Interviewer: How does a small helical binder grip a site where greasy side chains lie among charged loops? The target is an EVE domain-containing protein from Rhodococcus sp. SBT000017.

Target sequence: MIKCNPHKTDLAPMVASVKAHEHWCVADNYRTRLMVPGQPVLFWVSSHPRRGIWGAGTLTGTPVPGPQWKVASDIVLFDEPILASGIQSIAALSALEVFRSPQQSNPSWVDASAWAVIRQLLPSMM

Starting binder: SILMKQKDKIRKEVEKNGIKGVSDKVFNIMLEKIEAYAKERGAKITDMLILAMFYDAQNKGKLNQ

In silico complex, binder last:
């Protein structure tokens, strides 16, 4: 997951364009080193009344090293968010990193079994 | 304005999502801003856009003015 904190990033431009921003800050860690182009990515909005998954897409590049590491993505927003309260009520998803470690830097990991469950919640093919 | 005709419905939805205590004056200004923003961007005015505009404004302290 790529996570957005609305206290740091305005939501309206992304909602108006129906797309998340192309570039996101990521930490220099093991999760970032696993990121490759073509990987599915979920867009998580934190610290919001409608906290949850707001969109999905794919990574379009490898992480770029620098003073602040960044990764490129192509993420389309859903008409309606998949709310964190609904996700957390599903036993297979209750241990996701966004729930266990909500202050963790980008990216957050989603394992194959959790991903299989989340795919069933997503709007059909967008 | 189209959103002004739906003002009571929009206020209920905004308050349901935790944005409360917005004065009538500021609320009207926000509705005008949302319509102008959507027109400028060619964007559809959805509940998502309305809530995003209100929440972005709340984070900047503009709803208390």
């Amino acid at each position: 997951m790529i996570k957005c904190n609305p206290h740091k990033t305005d939501l309206a431009p992304m909602v108006a364009s129906v797309k998340a921003h192309e570039h996101w800050c990521v930490a220099d860690n093991y999760r970032t080193r696993l990121m490759v182009p073509g990987q599915p990515v979920l867009f998580w909005v934190s610290s919001h009344p409608r906290r949850g998954i707001w969109g999905a897409g794919t990574l379009t590049g490898t992480p770029v090293p620098g003073p602040q590491w960044k990764v490129a993505s192509d993420i389309v927003l859903f008409d309606e968010p998949i709310l964190a309260s609904g996700i957390q009520s599903i036993a297979a998803l209750s241990a996701l990193e966004v729930f266990r470690s909500p202050q963790q830097s980008n990216p957050s990991w989603v394992d194959a079994s959790a991903w299989a469950v989340i795919r069933q919640l997503l709007p059909s093919m967008m | 304005s189209i959103l002004m005709k739906q003002k009571d419905k929009i206020r209920k939805e905004v308050e349901k999502n935790g944005i409360k205590g917005v004065s009538d004056k500021v609320f009207n200004i926000m509705l005008e801003k949302i319509e102008a923003y959507a027109k400028e961007r060619g964007a559809k005015i959805t509940d998502m856009l309305i809530l995003a505009m209100f929440y972005d404004a709340q984070n900047k302290g503009k709803l208390n003015q």

Designer: It must cover the nonpolar surface without stranding charges away from water. Every structure and binding effect here is predicted; none is measured.

Interviewer: Take p.Ala52Tyr/p.Met53Leu. Both original residues touch the target's Ala12, and the binder's Ala52 also meets Leu11 and Val15.

Designer: By the model, this is far less likely to bind than the start. No reliable complex emerges. Tyrosine may be too bulky, though either edit could be responsible.

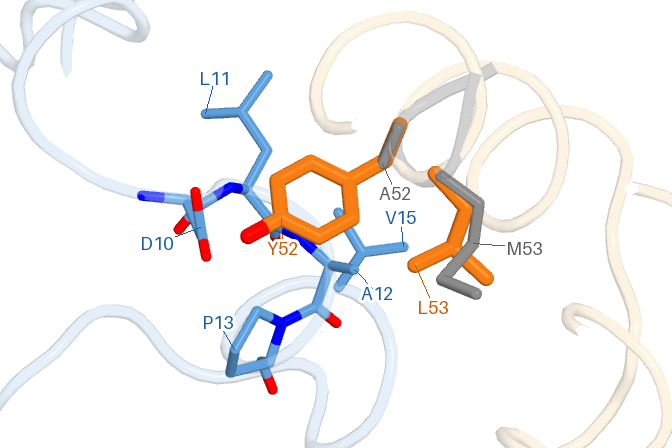
Edits p.Ala52Tyr/p.Met53Leu overlaid on the earlier pose near Leu11, Ala12 and Val15, with old side chains gray, new orange and target residues blue. Each close-up shows one of several predicted models, with close polar atoms joined by dashes; a bond that most other predictions lack is treated as absent in the text.

Interviewer: And p.Tyr37Phe/p.Leu49Asn? Tyr37 rests on the target's Ala12, Leu49 on its Val15 and Ala16.

Designer: The modelled chance of binding falls sharply, and placement is uncertain. Polar asparagine probably suits that greasy patch poorly.

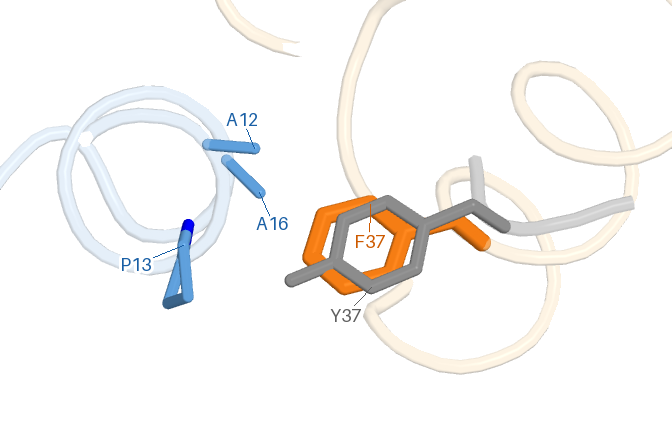
Edit p.Tyr37Phe near target Ala12, Pro13 and Ala16.

Interviewer: What about p.Tyr37Lys/p.Asp56Glu? Tyr37 covers the target's Ala12; Asp56 hydrogen-bonds to the target's Leu11 and Ala12 backbone, beside negatively charged Asp10.

Designer: Binding is much less likely, the model says, with no dependable pose. Glutamate keeps the charge but may overreach those backbone groups, while lysine removes an aromatic contact.

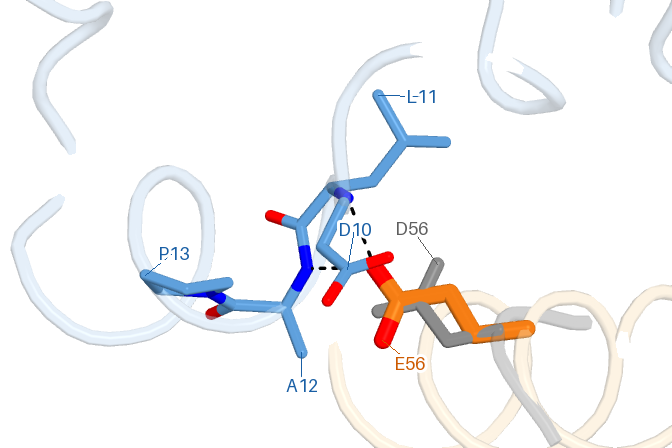
Edit p.Asp56Glu near target Asp10, Leu11 and Ala12.

Interviewer: Consider p.Asn17Asp/p.Tyr55Trp. Asn17 touches the target's Arg50; Tyr55 lies against its Pro6, His48 and Pro49 and hydrogen-bonds to its Ser47 backbone.

Designer: The model finds this more likely to bind, so it becomes the running best. Asp17 forms a salt bridge with Arg50 and touches Pro49. Trp55 gives up the Ser47 bond but also reaches the target's His7 and Leu11. Charge pairing and a broader ring plausibly both help.

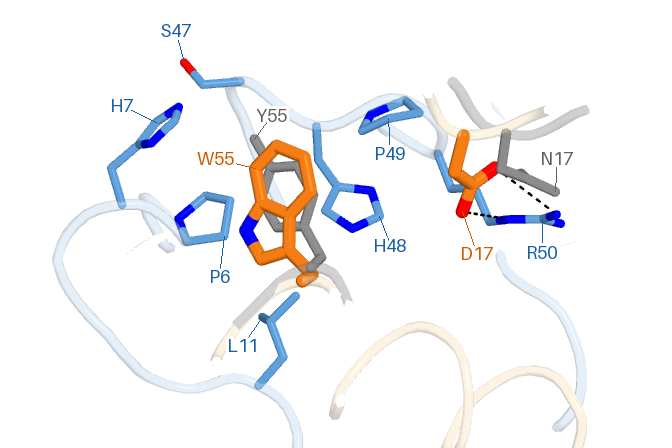
Edits p.Asn17Asp/p.Tyr55Trp among target Pro6, His7, Leu11, His48, Pro49 and Arg50.

Interviewer: From there, p.Asp17Phe/p.Ala52Leu? Asp17 pairs with the target's Arg50, and Ala52 nestles against its Leu11, Ala12 and Val15.

Designer: Predicted binding becomes far less likely, without a trustworthy pose. Phenylalanine cannot form the salt bridge, and leucine may crowd the helix.

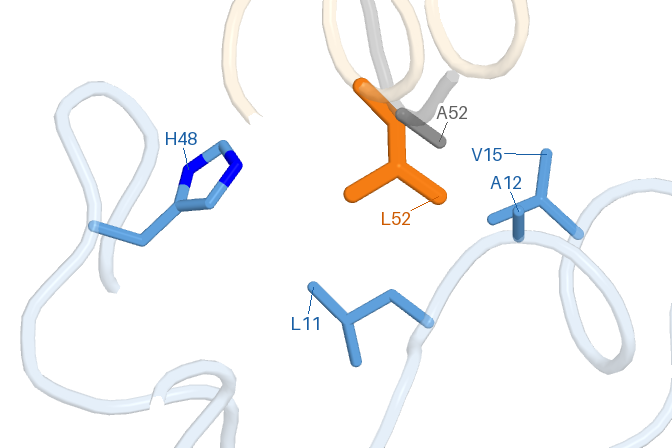
Edit p.Ala52Leu near target Leu11, Ala12 and Val15.

Interviewer: How about p.Leu51Ala/p.Ala52Gly? Leu51 leans on the target's Arg50, Ala52 on its Leu11, Ala12 and Val15.

Designer: That is much less likely to bind, by the model. Both replacements only graze the target, and Trp55 loses the target's Pro6 and His7. Shrinking probably leaves gaps, and glycine can loosen a helix.

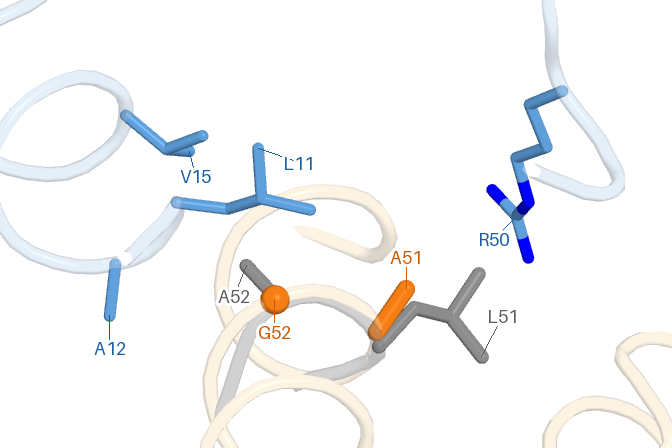
Edits p.Leu51Ala/p.Ala52Gly near target Leu11, Ala12, Val15 and Arg50.

Interviewer: Then p.Trp55Tyr/p.Asn59Asp? Trp55 spans the target's Pro6 and His48 loops; Asn59 hydrogen-bonds to its Pro6 backbone and His7.

Designer: The model rates binding less likely. Tyr55 regains the Ser47 bond but loses His7. Asp59 holds His7 but drops the Pro6 bond, presumably because it lacks asparagine's hydrogen-bond donor.

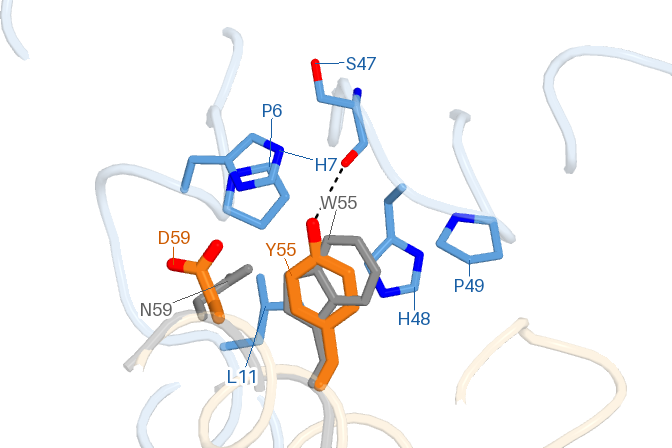
Edits p.Trp55Tyr/p.Asn59Asp near target Pro6, His7, Ser47 and His48.

Interviewer: And p.Leu49Ile/p.Lys60Glu? Leu49 covers the target's Ala12, Val15 and Ala16; Lys60 forms a salt bridge with its Asp10.

Designer: This is less likely to bind in the prediction. Ile49 keeps the same partners, whereas Glu60 puts a negative charge near Asp10, making repulsion the likelier explanation.

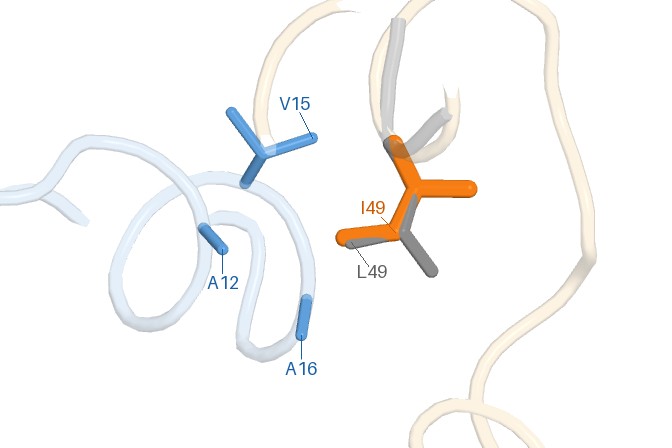
Edit p.Leu49Ile against target Ala12, Val15 and Ala16.

Interviewer: What of p.Asp17Ser/p.Arg41Val? Asp17 pairs with the target's Arg50; Arg41 only brushes the target's Pro13 and Ser17.

Designer: Its modelled likelihood of binding drops steeply. The binder's new serine merely grazes the target's Pro49, and Val41 skims its Ala16. Losing the salt bridge may contribute.

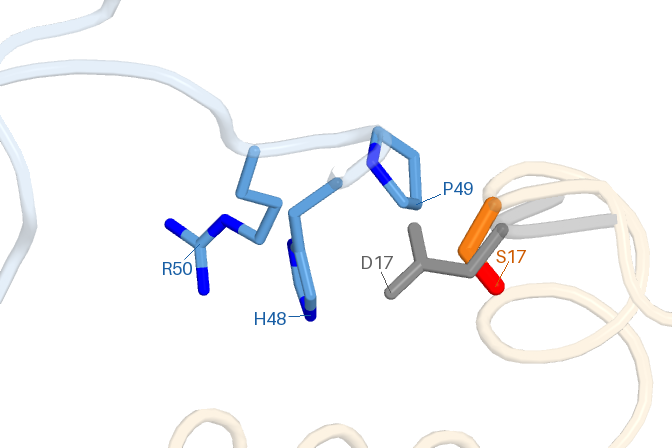
Edit p.Asp17Ser near target His48, Pro49 and Arg50.

Interviewer: Take p.Ala43Val/p.Leu51Tyr. Ala43 touches the target's Ala16, Leu51 its Arg50.

Designer: Binding is far less likely, by the model. Both replacements keep their partners, but the binder's Tyr37 and Met53 leave the target's Ala12. Added bulk may shift the fit.

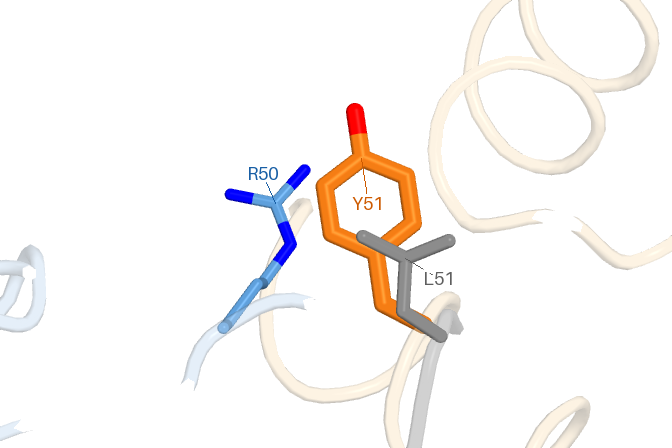
Edit p.Leu51Tyr beside target Arg50.

Interviewer: And p.Asp17Met/p.Asp56Ser? These aspartates engage the target's Arg50 and its Leu11 and Ala12 backbone, respectively.

Designer: The model makes this much less likely to bind. Met17 touches Arg50 without pairing charges; Ser56 hydrogen-bonds to the target's Asp10 instead of that backbone. Relieving repulsion with Asp10 apparently cannot repay the losses.

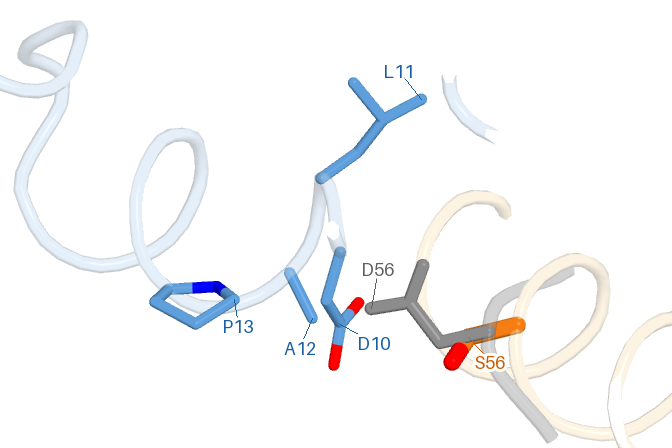
Edit p.Asp56Ser near target Asp10, Leu11 and Ala12.

Interviewer: What about p.Tyr37Asn/p.Trp55Tyr? Tyr37 meets the target's Ala12; Trp55 covers its Pro6, His7, Leu11, His48 and Pro49.

Designer: Predicted binding is far less likely. Asn37 makes no lasting contact, and Tyr55, despite bonding to the target's Ser47, misses His7 and Leu11. Reduced coverage probably hurts.

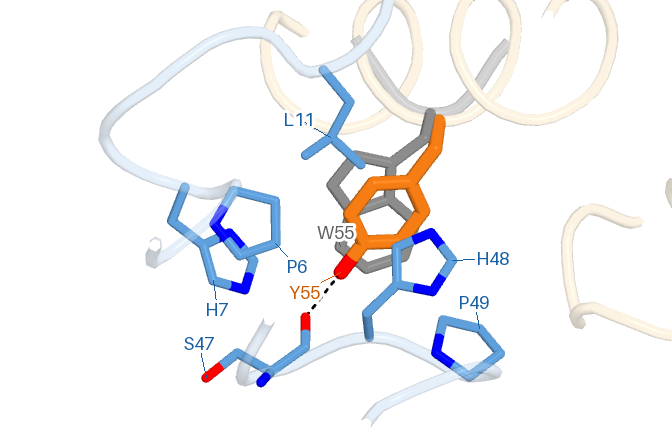
Edit p.Trp55Tyr near target Pro6, His7, Leu11 and Ser47.

Interviewer: Consider p.Asp17Met/p.Ala52Asp. Asp17 pairs with the target's Arg50; Ala52 sits against its Leu11, Ala12 and Val15.

Designer: The computed chance of binding plunges. Met17 lacks the salt bridge. Asp52 hydrogen-bonds to the target's Ala12 backbone and His48, but burying a charge there probably costs more than those bonds return.

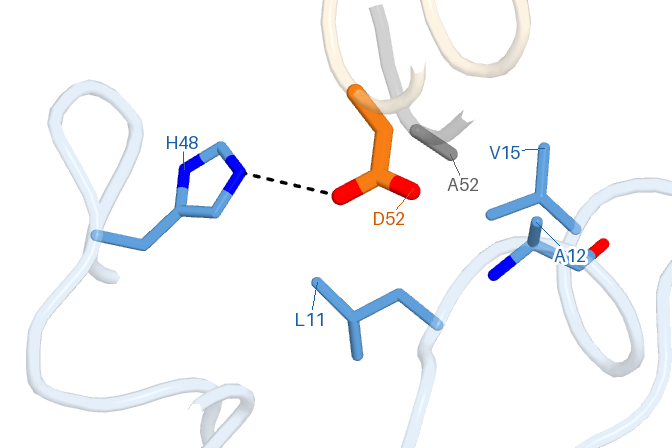
Edit p.Ala52Asp near target Leu11, Ala12, Val15 and His48.

Interviewer: And p.Asp47Leu/p.Met48Asp? Asp47 has no lasting target contact; Met48 lies on the target's Arg50, Trp54 and Pro81.

Designer: By the model, it is about as likely to bind, and the running best stands. Leu47 makes no steady contact, and Asp48 only brushes the target. Either methionine's packing is dispensable or the edits offset each other.

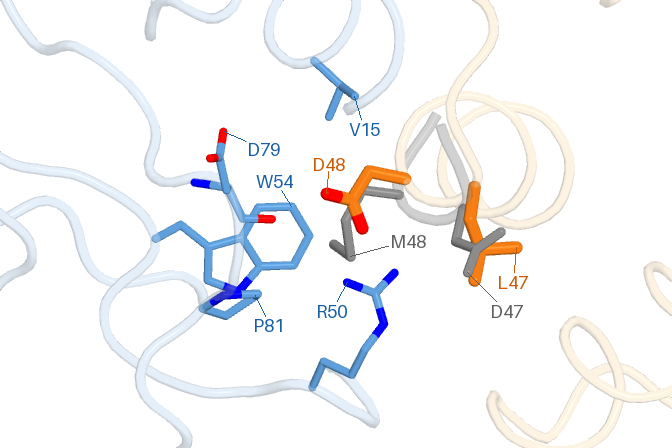
Edits p.Asp47Leu/p.Met48Asp near target Arg50, Trp54 and Pro81.

Interviewer: How about p.Asp17Trp/p.Asp56Val? Asp17 pairs with the target's Arg50, Asp56 with its Leu11 and Ala12 backbone.

Designer: Binding looks far less likely to the model, which finds no convincing pose. Neither replacement carries a negative charge, which probably removes both anchors.

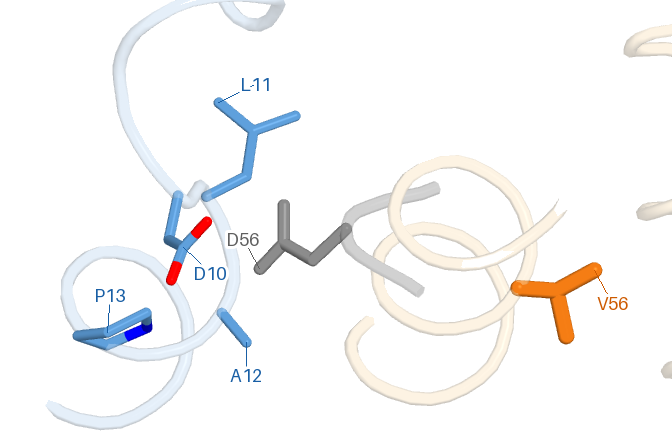
Edit p.Asp56Val overlaid on the earlier pose near target Asp10, Leu11 and Ala12.

Interviewer: Then p.Arg41Tyr/p.Asp56Met? Arg41 skims the target's Pro13 and Ser17; Asp56 holds its Leu11 and Ala12 backbone.

Designer: This is much less likely to bind, by the model, and its position is unresolved. Methionine is a poor hydrogen-bond acceptor, a plausible cause.

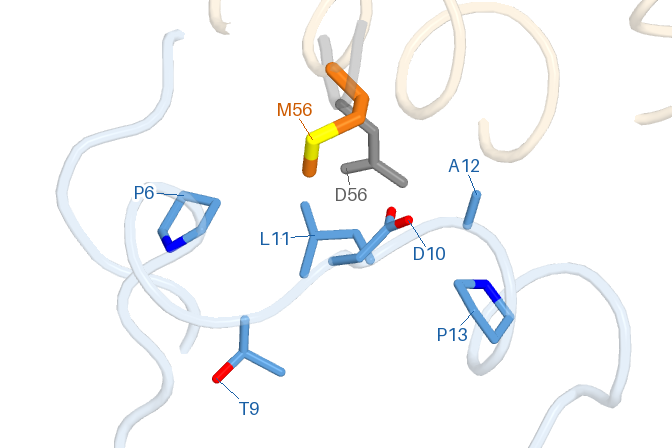
Edit p.Asp56Met near target Asp10, Leu11 and Ala12.

Interviewer: And p.Leu49His/p.Asp56Asn? Leu49 covers the target's Ala12, Val15 and Ala16; Asp56 bonds to the adjoining target backbone.

Designer: The predicted likelihood of binding falls heavily, with no credible pose. Asparagine keeps the shape but loses the charge, which may matter at the start of a target helix, where backbone NH groups are exposed. Histidine could also disturb the greasy patch.

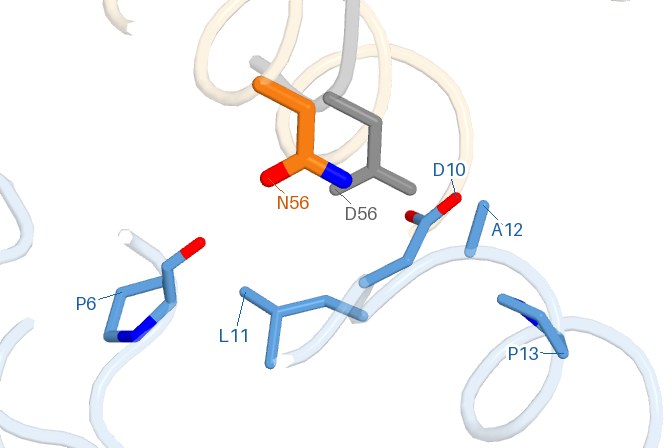
Edit p.Asp56Asn near target Asp10, Leu11 and Ala12.

Interviewer: What about p.Glu32Leu/p.Asp47Thr? Neither original residue makes steady contact with the target.

Designer: It is more likely to bind, by the model, and becomes the running best. Neither replacement makes steady contact either, so contacts do not explain the gain. Altered folding or reduced negative charge might.

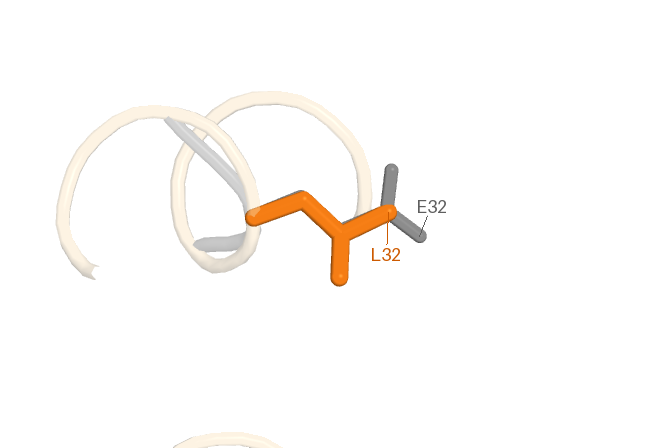
Edit p.Glu32Leu, with no target residue close enough to draw.

Interviewer: Which design is best overall?

Designer: That one, carrying p.Asn17Asp/p.Glu32Leu/p.Asp47Thr/p.Tyr55Trp. Its predicted interface is confident, and by the model it is far more likely to bind than the start.

Final binder: SILMKQKDKIRKEVEKDGIKGVSDKVFNIMLLKIEAYAKERGAKITTMLILAMFWDAQNKGKLNQ

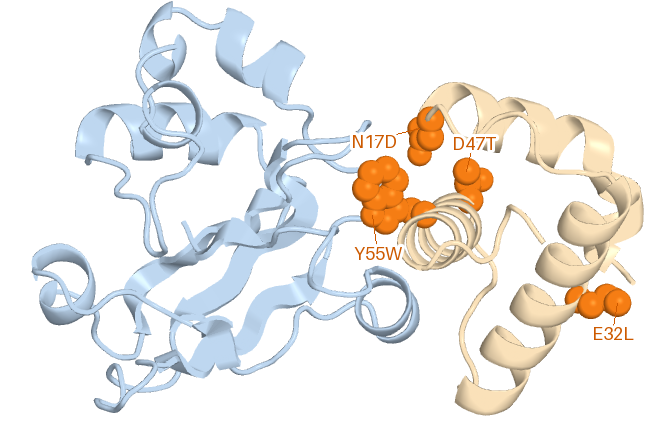
The final complex, target pale blue and binder pale orange, with side chains that differ from the start as orange spheres.

Interviewer: What does this target want from a binder?

Designer: Edits come in pairs, so individual roles remain inferences. The predictions favor small Ala52 and nonpolar Leu49 against the target's Ala12 and Val15, with Tyr37, Ala43 and Met53 along the same target helix. They favor broad, aromatic Trp55 between the target's Pro6 and His48 loops, Asn59 donating a hydrogen bond to its Pro6 backbone, and Asp56 accepting bonds from its Leu11 and Ala12 backbone.

They also favor opposite charges: Lys60 beside the target's Asp10, and Asp17 beside its Arg50, where the binder's Glu13 adds a salt bridge and Leu51 adds packing. Met48 appears more negotiable. The predictions disfavor resizing binder positions 51 or 52, placing polar groups at 49 or 52, reversing the charge at 60, and replacing Asp17 or Asp56.